Fitting a small binder to a pilin loop

An arginine stands out from a long loop rich in glycine and proline on our target, the fimbrial major pilin protein of Gammaproteobacteria. This loop and a few nearby lysines form the site for a 63-residue minibinder. All the structures and outcomes here are computed predictions, not measured results.

Target: MKKSILAALISGTISISAMAAPPAGEGVVNFKGTIVEAACSVDPSFTNQTVDLGQTAAAKLVKGGTSRPVPFTIKLVDCETGGKIKKANIAFTGNIDKKVENGLAILGQAKGAAIQITGLDGKPVKLDGSKTNVNIQDGDNSLQFSAYLKGYPTAAVGRDDGPGPTPTGKAIVAGEFTSLVNFTMSYE

Starting binder: LKIEKEETKNYILYSFILKADDGYYDVDIAFFDTDDGYYEVEILAINIKTKAFYYEEFIVKKQ

A model of the two together, with the target as the first chain:
Amino acid sequence: MKKSILAALISGTISISAMAAPPAGEGVVNFKGTIVEAACSVDPSFTNQTVDLGQTAAAKLVKGGTSRPVPFTIKLVDCETGGKIKKANIAFTGNIDKKVENGLAILGQAKGAAIQITGLDGKPVKLDGSKTNVNIQDGDNSLQFSAYLKGYPTAAVGRDDGPGPTPTGKAIVAGEFTSLVNFTMSYE
Amino acid sequence: LKIEKEETKNYILYSFILKADDGYYDVDIAFFDTDDGYYEVEILAINIKTKAFYYEEFIVKKQ
């Protein structure tokens, strides 16, 4: 009788103390954001987007030829205009390739072309920080653009058969490329 | 011989057709402004039928 009571007490004490911890069902959710003084904010998923221009046949870029335009947007959210149509300014800055009018330089293996960015007017945007007006309304606004490759005026494909030429210097070179452009919104 | 000219802020392009012994060439001569008193000159001549081409580049002083 005494031995059974002692065994129960030892067993009970050890069991209760050892197994009180719950399984790992806890976690951390991190929140981050920015408060700005601007009339709109840029949607976070459009502050660092990637636009895939796809594959372009070099023959399309001969003598200033262009690739198929790829559309992209910059989304402005929570715009507060005071209930009127207002104007905003967008400015693009990037590494300029002067061999294409308003050309954005590309980096990588590919050579002989640059990127042009166009808005709704179909004209290449300036890349020097010049402001372009856009109309905005209260709430959400989508700024629509397209990007494409444009070949140099002297871009060519095929073999260099001439008597003193650079073998690959200004001919179109096939390969991968990347580029970037920065944009800045301002409001009036 | 008619020479077409395209002028932008960054370059001047001259385009014309040239007859050579092996046919007609579509010729482009581009003057790219290097912003330091020079042009980078690029010459492209493409045989219209065969698509063979000649390419040359060199630097010249402005004026």

Initially, the binder's Asp26 and Asp28 form salt bridges with target Lys63, its Asp35 with Lys98, and its Glu40 and Glu42 with Lys99. Binder Tyr11, Leu13 and Phe32 gather around target Pro153, while the fifth strand follows the loop holding that arginine, Arg159. Each step makes several swaps in the binder, starting from the running best.

Q: What do E40D, L44T and F53A do?

A: The calculation is indifferent, so the starting design stays. Asp40 keeps the bridge to target Lys99, and Thr44 hydrogen-bonds to target Thr154's backbone. Ala53 gives up most of phenylalanine's loop coverage but, in a shifted pose, makes a backbone bond with target Arg159. Gains and losses may cancel.

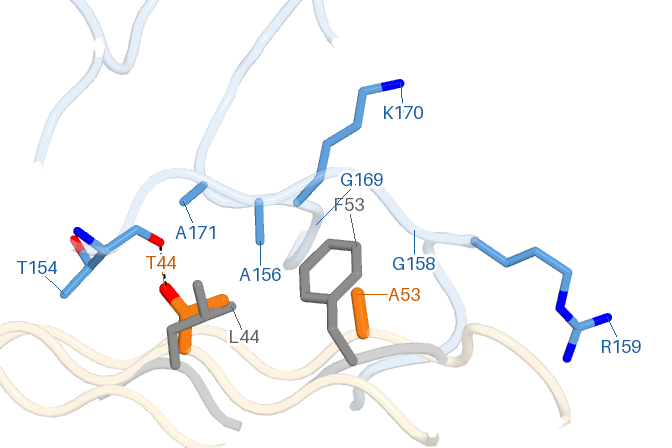
F53A and L44T near target Thr154, Gly158 and Arg159, with old side chains gray, new ones orange and target residues blue. The close-ups each come from a single predicted structure, whose polar contacts are dashed; the text counts only contacts that most of the models share.

Q: How about F32E, D33T and F53Q?

A: The calculation disfavors them and cannot place the binder reliably. Phe32 lay against target Lys99 and Pro153, and Phe53 along the loop, so replacing both rings with polar groups may cost too much nonpolar contact.

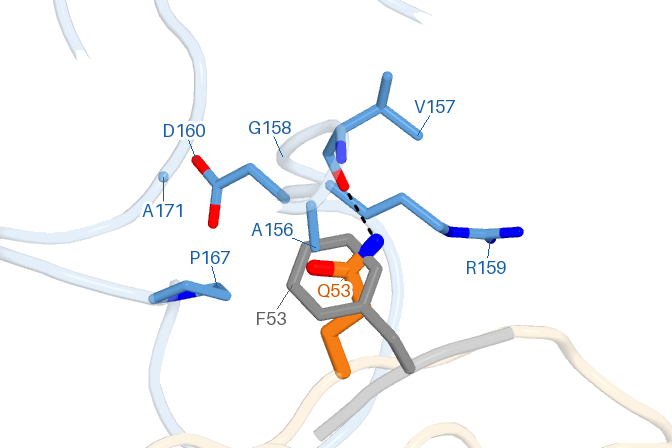
F53Q beside target Ala156 through Asp160.

Q: What follows from E42Y, L44M and E57M?

A: They are strongly disfavored, with no dependable pose. In the fourth strand, Glu42 bridged to target Lys99 and Lys170 and hydrogen-bonded to Thr154, which binder Leu44 also touched. Tyrosine lacks that charge and may crowd the spot.

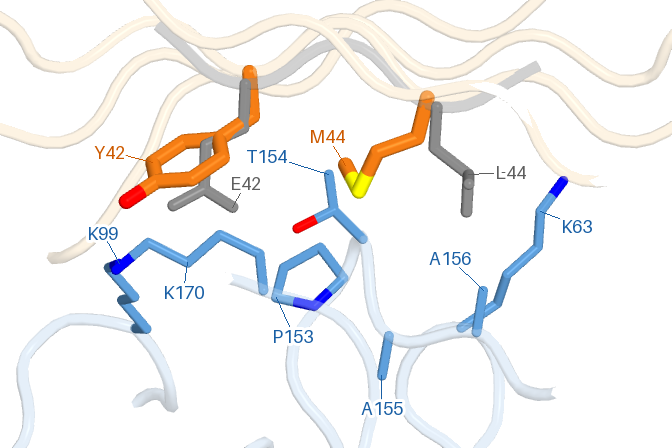
L44M and E42Y, overlaid on the earlier pose, near target Lys63, Lys99 and Thr154.

Q: And D26Y, F32Y and Y55I?

A: This set is disfavored, and its placement is uncertain. Tyr26 cannot replace aspartate's salt bridge to target Lys63, one plausible cost. The other swaps alter rings that touched target Pro153 and Lys170.

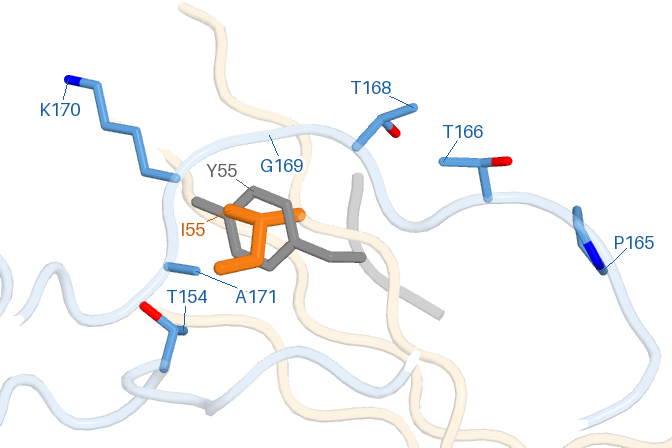
Y55I near target Thr168 through Ala171.

Q: What happens with Y11R and E57K?

A: The calculation strongly disfavors the pair and settles on no pose. Tyr11 rested on target Pro153, while Glu57 grazed target Lys170. Both replacements bring positive charge toward lysines, so repulsion is a possible cause.

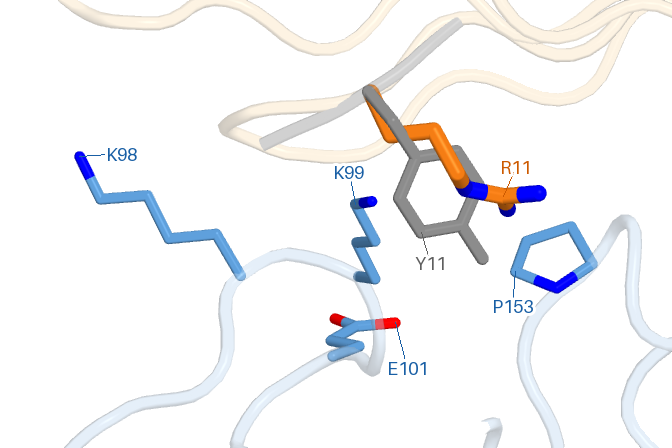
Y11R, overlaid on the earlier pose, near target Lys98, Lys99 and Pro153.

Q: How do L44V, F53K and E56Y fare?

A: They are favored and become the running best. Lys53 lies along target Ala156 to Gly158, bonds backbone to backbone with Arg159, and adds a salt bridge to Asp160. Glu56 had no steady partner, but Tyr56 meets target Pro165, Pro167 and Thr168; aromatic rings often suit prolines. Val44 retains only target Thr154. The pose shifts, bringing the backbone of binder Thr50 and Lys51 to target Arg159. No swap can claim the gain alone.

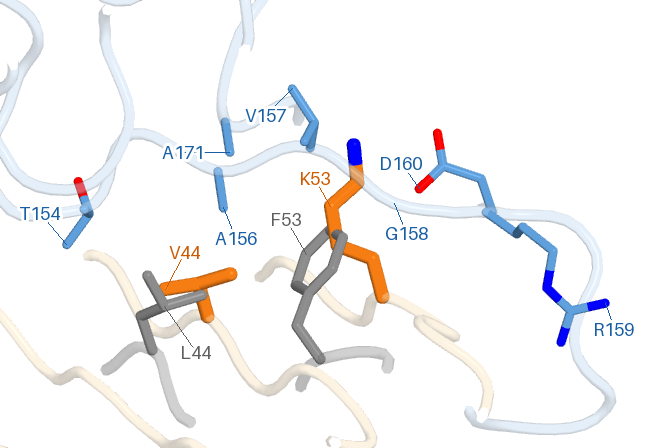
F53K and L44V beside target Thr154 and Ala156 through Asp160.

Q: What about Y11W, E42P and K51P?

A: These are heavily disfavored, leaving no trustworthy pose. Proline removes Glu42's links to target Lys99 and Thr154, and may disturb Lys51's backbone bond with target Arg159. Lacking an amide hydrogen, it could also disrupt both strands.

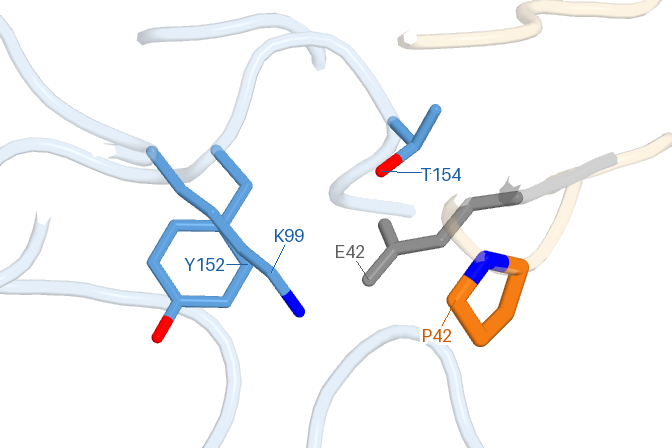
E42P, overlaid on the earlier pose, near target Lys99, Tyr152 and Thr154.

Q: Where do F32W, T50D and E57T lead?

A: The calculation disfavors them, although Asp50 adds a salt bridge to target Arg159. Trp32 keeps phenylalanine's partners, but binder Leu13 loses target Pro153 and binder Glu42 its bridge to Lys99, perhaps through crowding. Thr57 also drops Glu57's backbone bond with target Thr168.

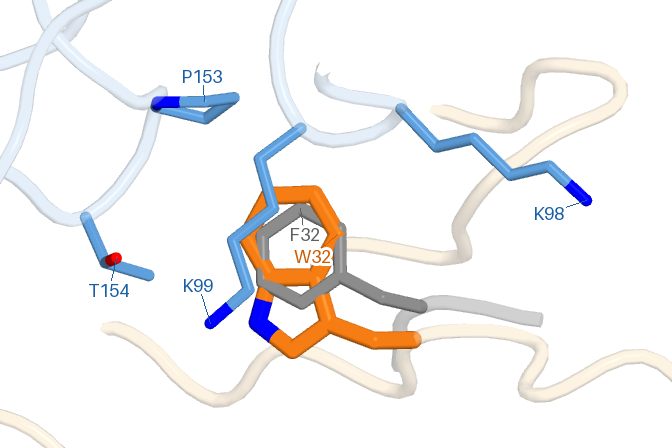
F32W among target Lys98, Lys99, Pro153 and Thr154.

Q: What comes of F32K and D33N?

A: They are sharply disfavored, and no reliable complex emerges. Asp33 only brushed target Lys98, so the likelier problem is exchanging Phe32's ring for a positive charge beside target Lys99.

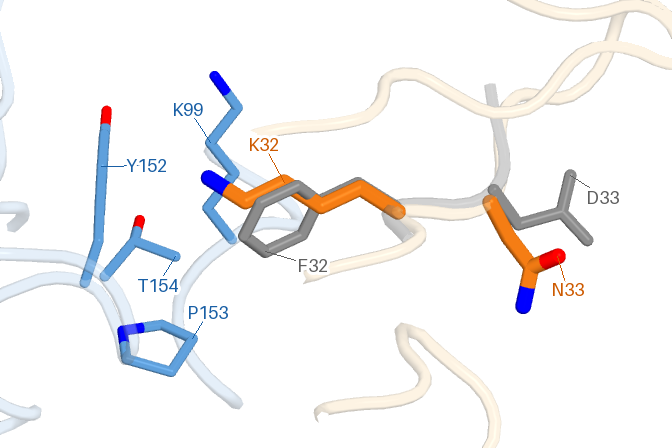
F32K and D33N, overlaid on the earlier pose, near target Lys99 and Pro153.

Q: How are E42M, T50I and A52K received?

A: The trio is disfavored, with the pose unresolved. Met42 cannot reproduce glutamate's polar links to target Lys99 and Thr154. Thr50 and Ala52 both sat by target Arg159, which might repel the new lysine.

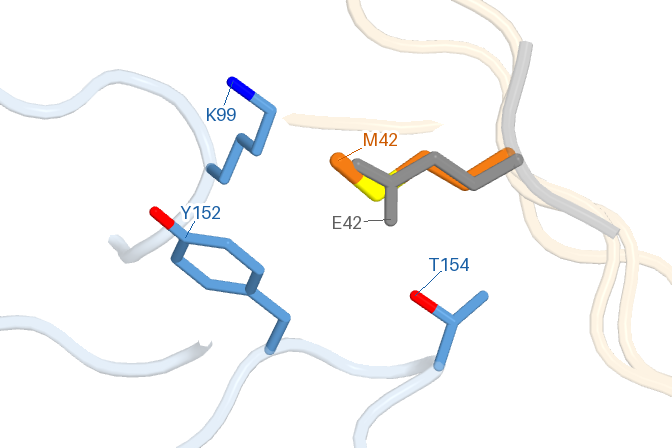
E42M near target Lys99, Tyr152 and Thr154.

Q: What do E42T and Y55F bring?

A: The calculation disfavors them by a wide margin and offers no firm placement. Threonine is shorter than Glu42 and cannot form its bridge to target Lys99. Tyr55, which lay across target Gly169 to Ala171, loses its hydroxyl. Either change could matter.

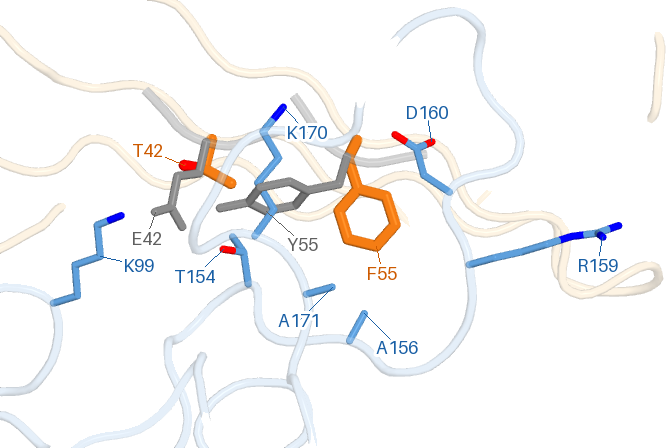
Y55F and E42T near target Lys99, Thr154 and Lys170.

Q: And K51I with A52L?

A: The calculation favors this pair, which is carried forward. Ile51 keeps the backbone bond with target Arg159 and adds contact with that residue and Gly158. Leu52 rests against target Arg159 and Gly162, where alanine hardly reached. Arginine's stem is nonpolar, so covering it may help, as may removing a nearby positive charge.

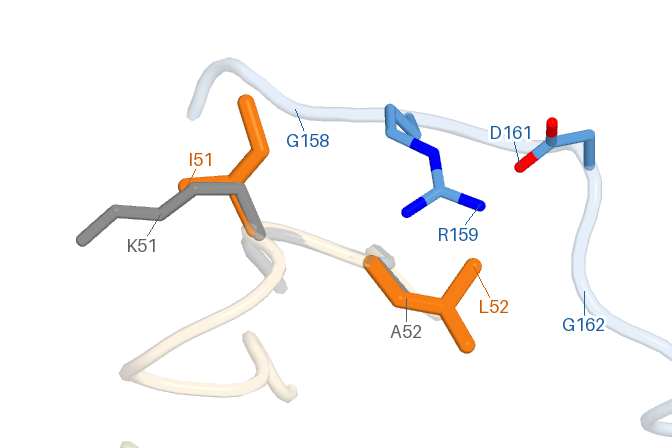
K51I and A52L beside target Gly158, Arg159 and Gly162.

Q: What is the effect of N10D, D28N and V44T?

A: They are disfavored. Asp10 trades a hydrogen bond to target Lys98 for a salt bridge, and Thr44 gains a hydrogen bond to target Thr154. Neutral Asn28, however, loses the bridge to target Lys63, which may outweigh both.

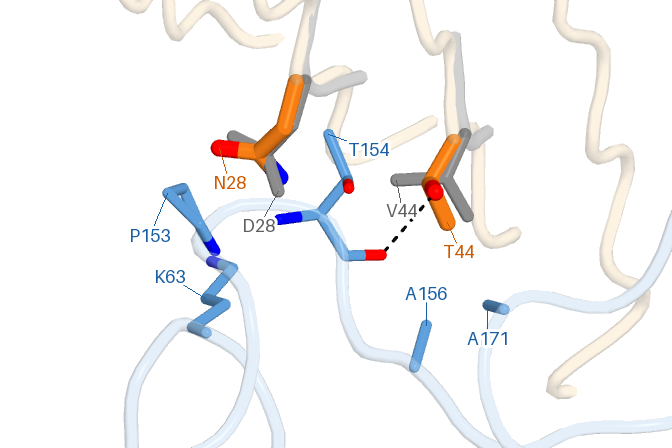
V44T and D28N near target Lys63, Thr154 and Ala156.

Q: How does V44T do alongside Y55F?

A: The combination is strongly disfavored. Thr44 again bonds to target Thr154, and Phe55 keeps tyrosine's contacts with target Thr168 to Ala171. Binder Thr50 and Tyr56 lose hydrogen bonds to target Arg159 and Pro165, but the contacts do not readily explain so large a drop.

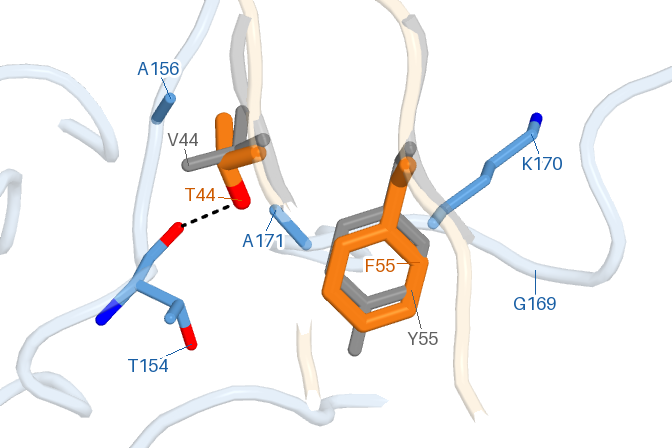
Y55F and V44T near target Thr154 and Gly169 through Ala171.

Q: What happens with A30G, I51G and Y55V?

A: They are favored, giving a new running best. Val55 lets go of target Ala171 but extends its backbone bonding from Thr168 to Gly169; a smaller, strand-friendly residue may let the chains approach. Gly51 loses isoleucine's packing yet holds the backbone bond with target Arg159, so bulk there seems dispensable. Gly30, like alanine, scarcely meets the target. Elsewhere, binder Phe32 reaches target Thr154, while binder Glu42 loses its bridge to Lys99.

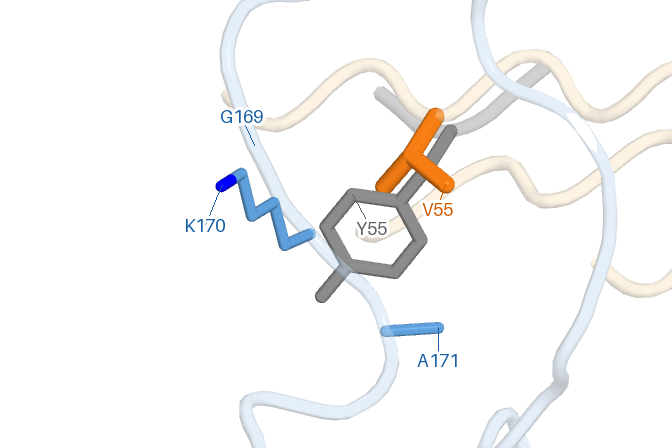
Y55V beside target Gly169, Lys170 and Ala171.

Q: What about N10Q, D33R and E42K?

A: The calculation strongly disfavors them and finds no convincing pose. Asn10 and Asp33 lay by target Lys98, and Glu42 hydrogen-bonded to target Thr154. Turning two acids into bases near the target's lysines probably causes repulsion.

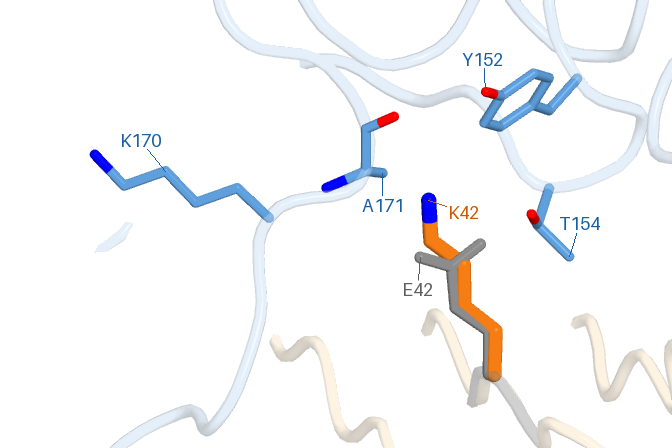
E42K, overlaid on the earlier pose, near target Thr154 and Lys170.

The overall best carries A30G, L44V, K51G, A52L, F53K, Y55V and E56Y. The calculation strongly favors it over the start and models its interface confidently.

Final binder: LKIEKEETKNYILYSFILKADDGYYDVDIGFFDTDDGYYEVEIVAINIKTGLKYVYEFIVKKQ

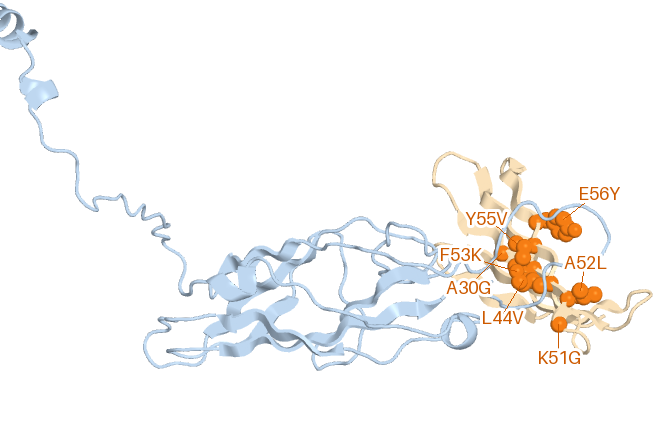
The final complex, target pale blue and binder pale orange, with side chains that differ from the start as orange spheres.

So what does this target want? The predictions favor a binder strand that follows the long loop, with backbone bonds from binder positions 50, 51 and 53 to target Arg159, and from 55 and 57 to target Thr168 and Gly169. Along that strand, they favor leucine at 52 against the target arginine, lysine at 53 facing target Asp160, compact valine at 55, and tyrosine at 56 against the target prolines.

Elsewhere, the predictions favor keeping binder Tyr11, Leu13 and Phe32 around target Pro153, valine at 44, and acids at 26, 28, 35 and 40 opposite the target lysines. Every variant replacing binder Phe32 or Glu42 is disfavored, though always in company with other swaps. The predictions argue against positive charge near the target lysines, prolines in the contacting strands, and new polar contacts gained at the expense of existing ones.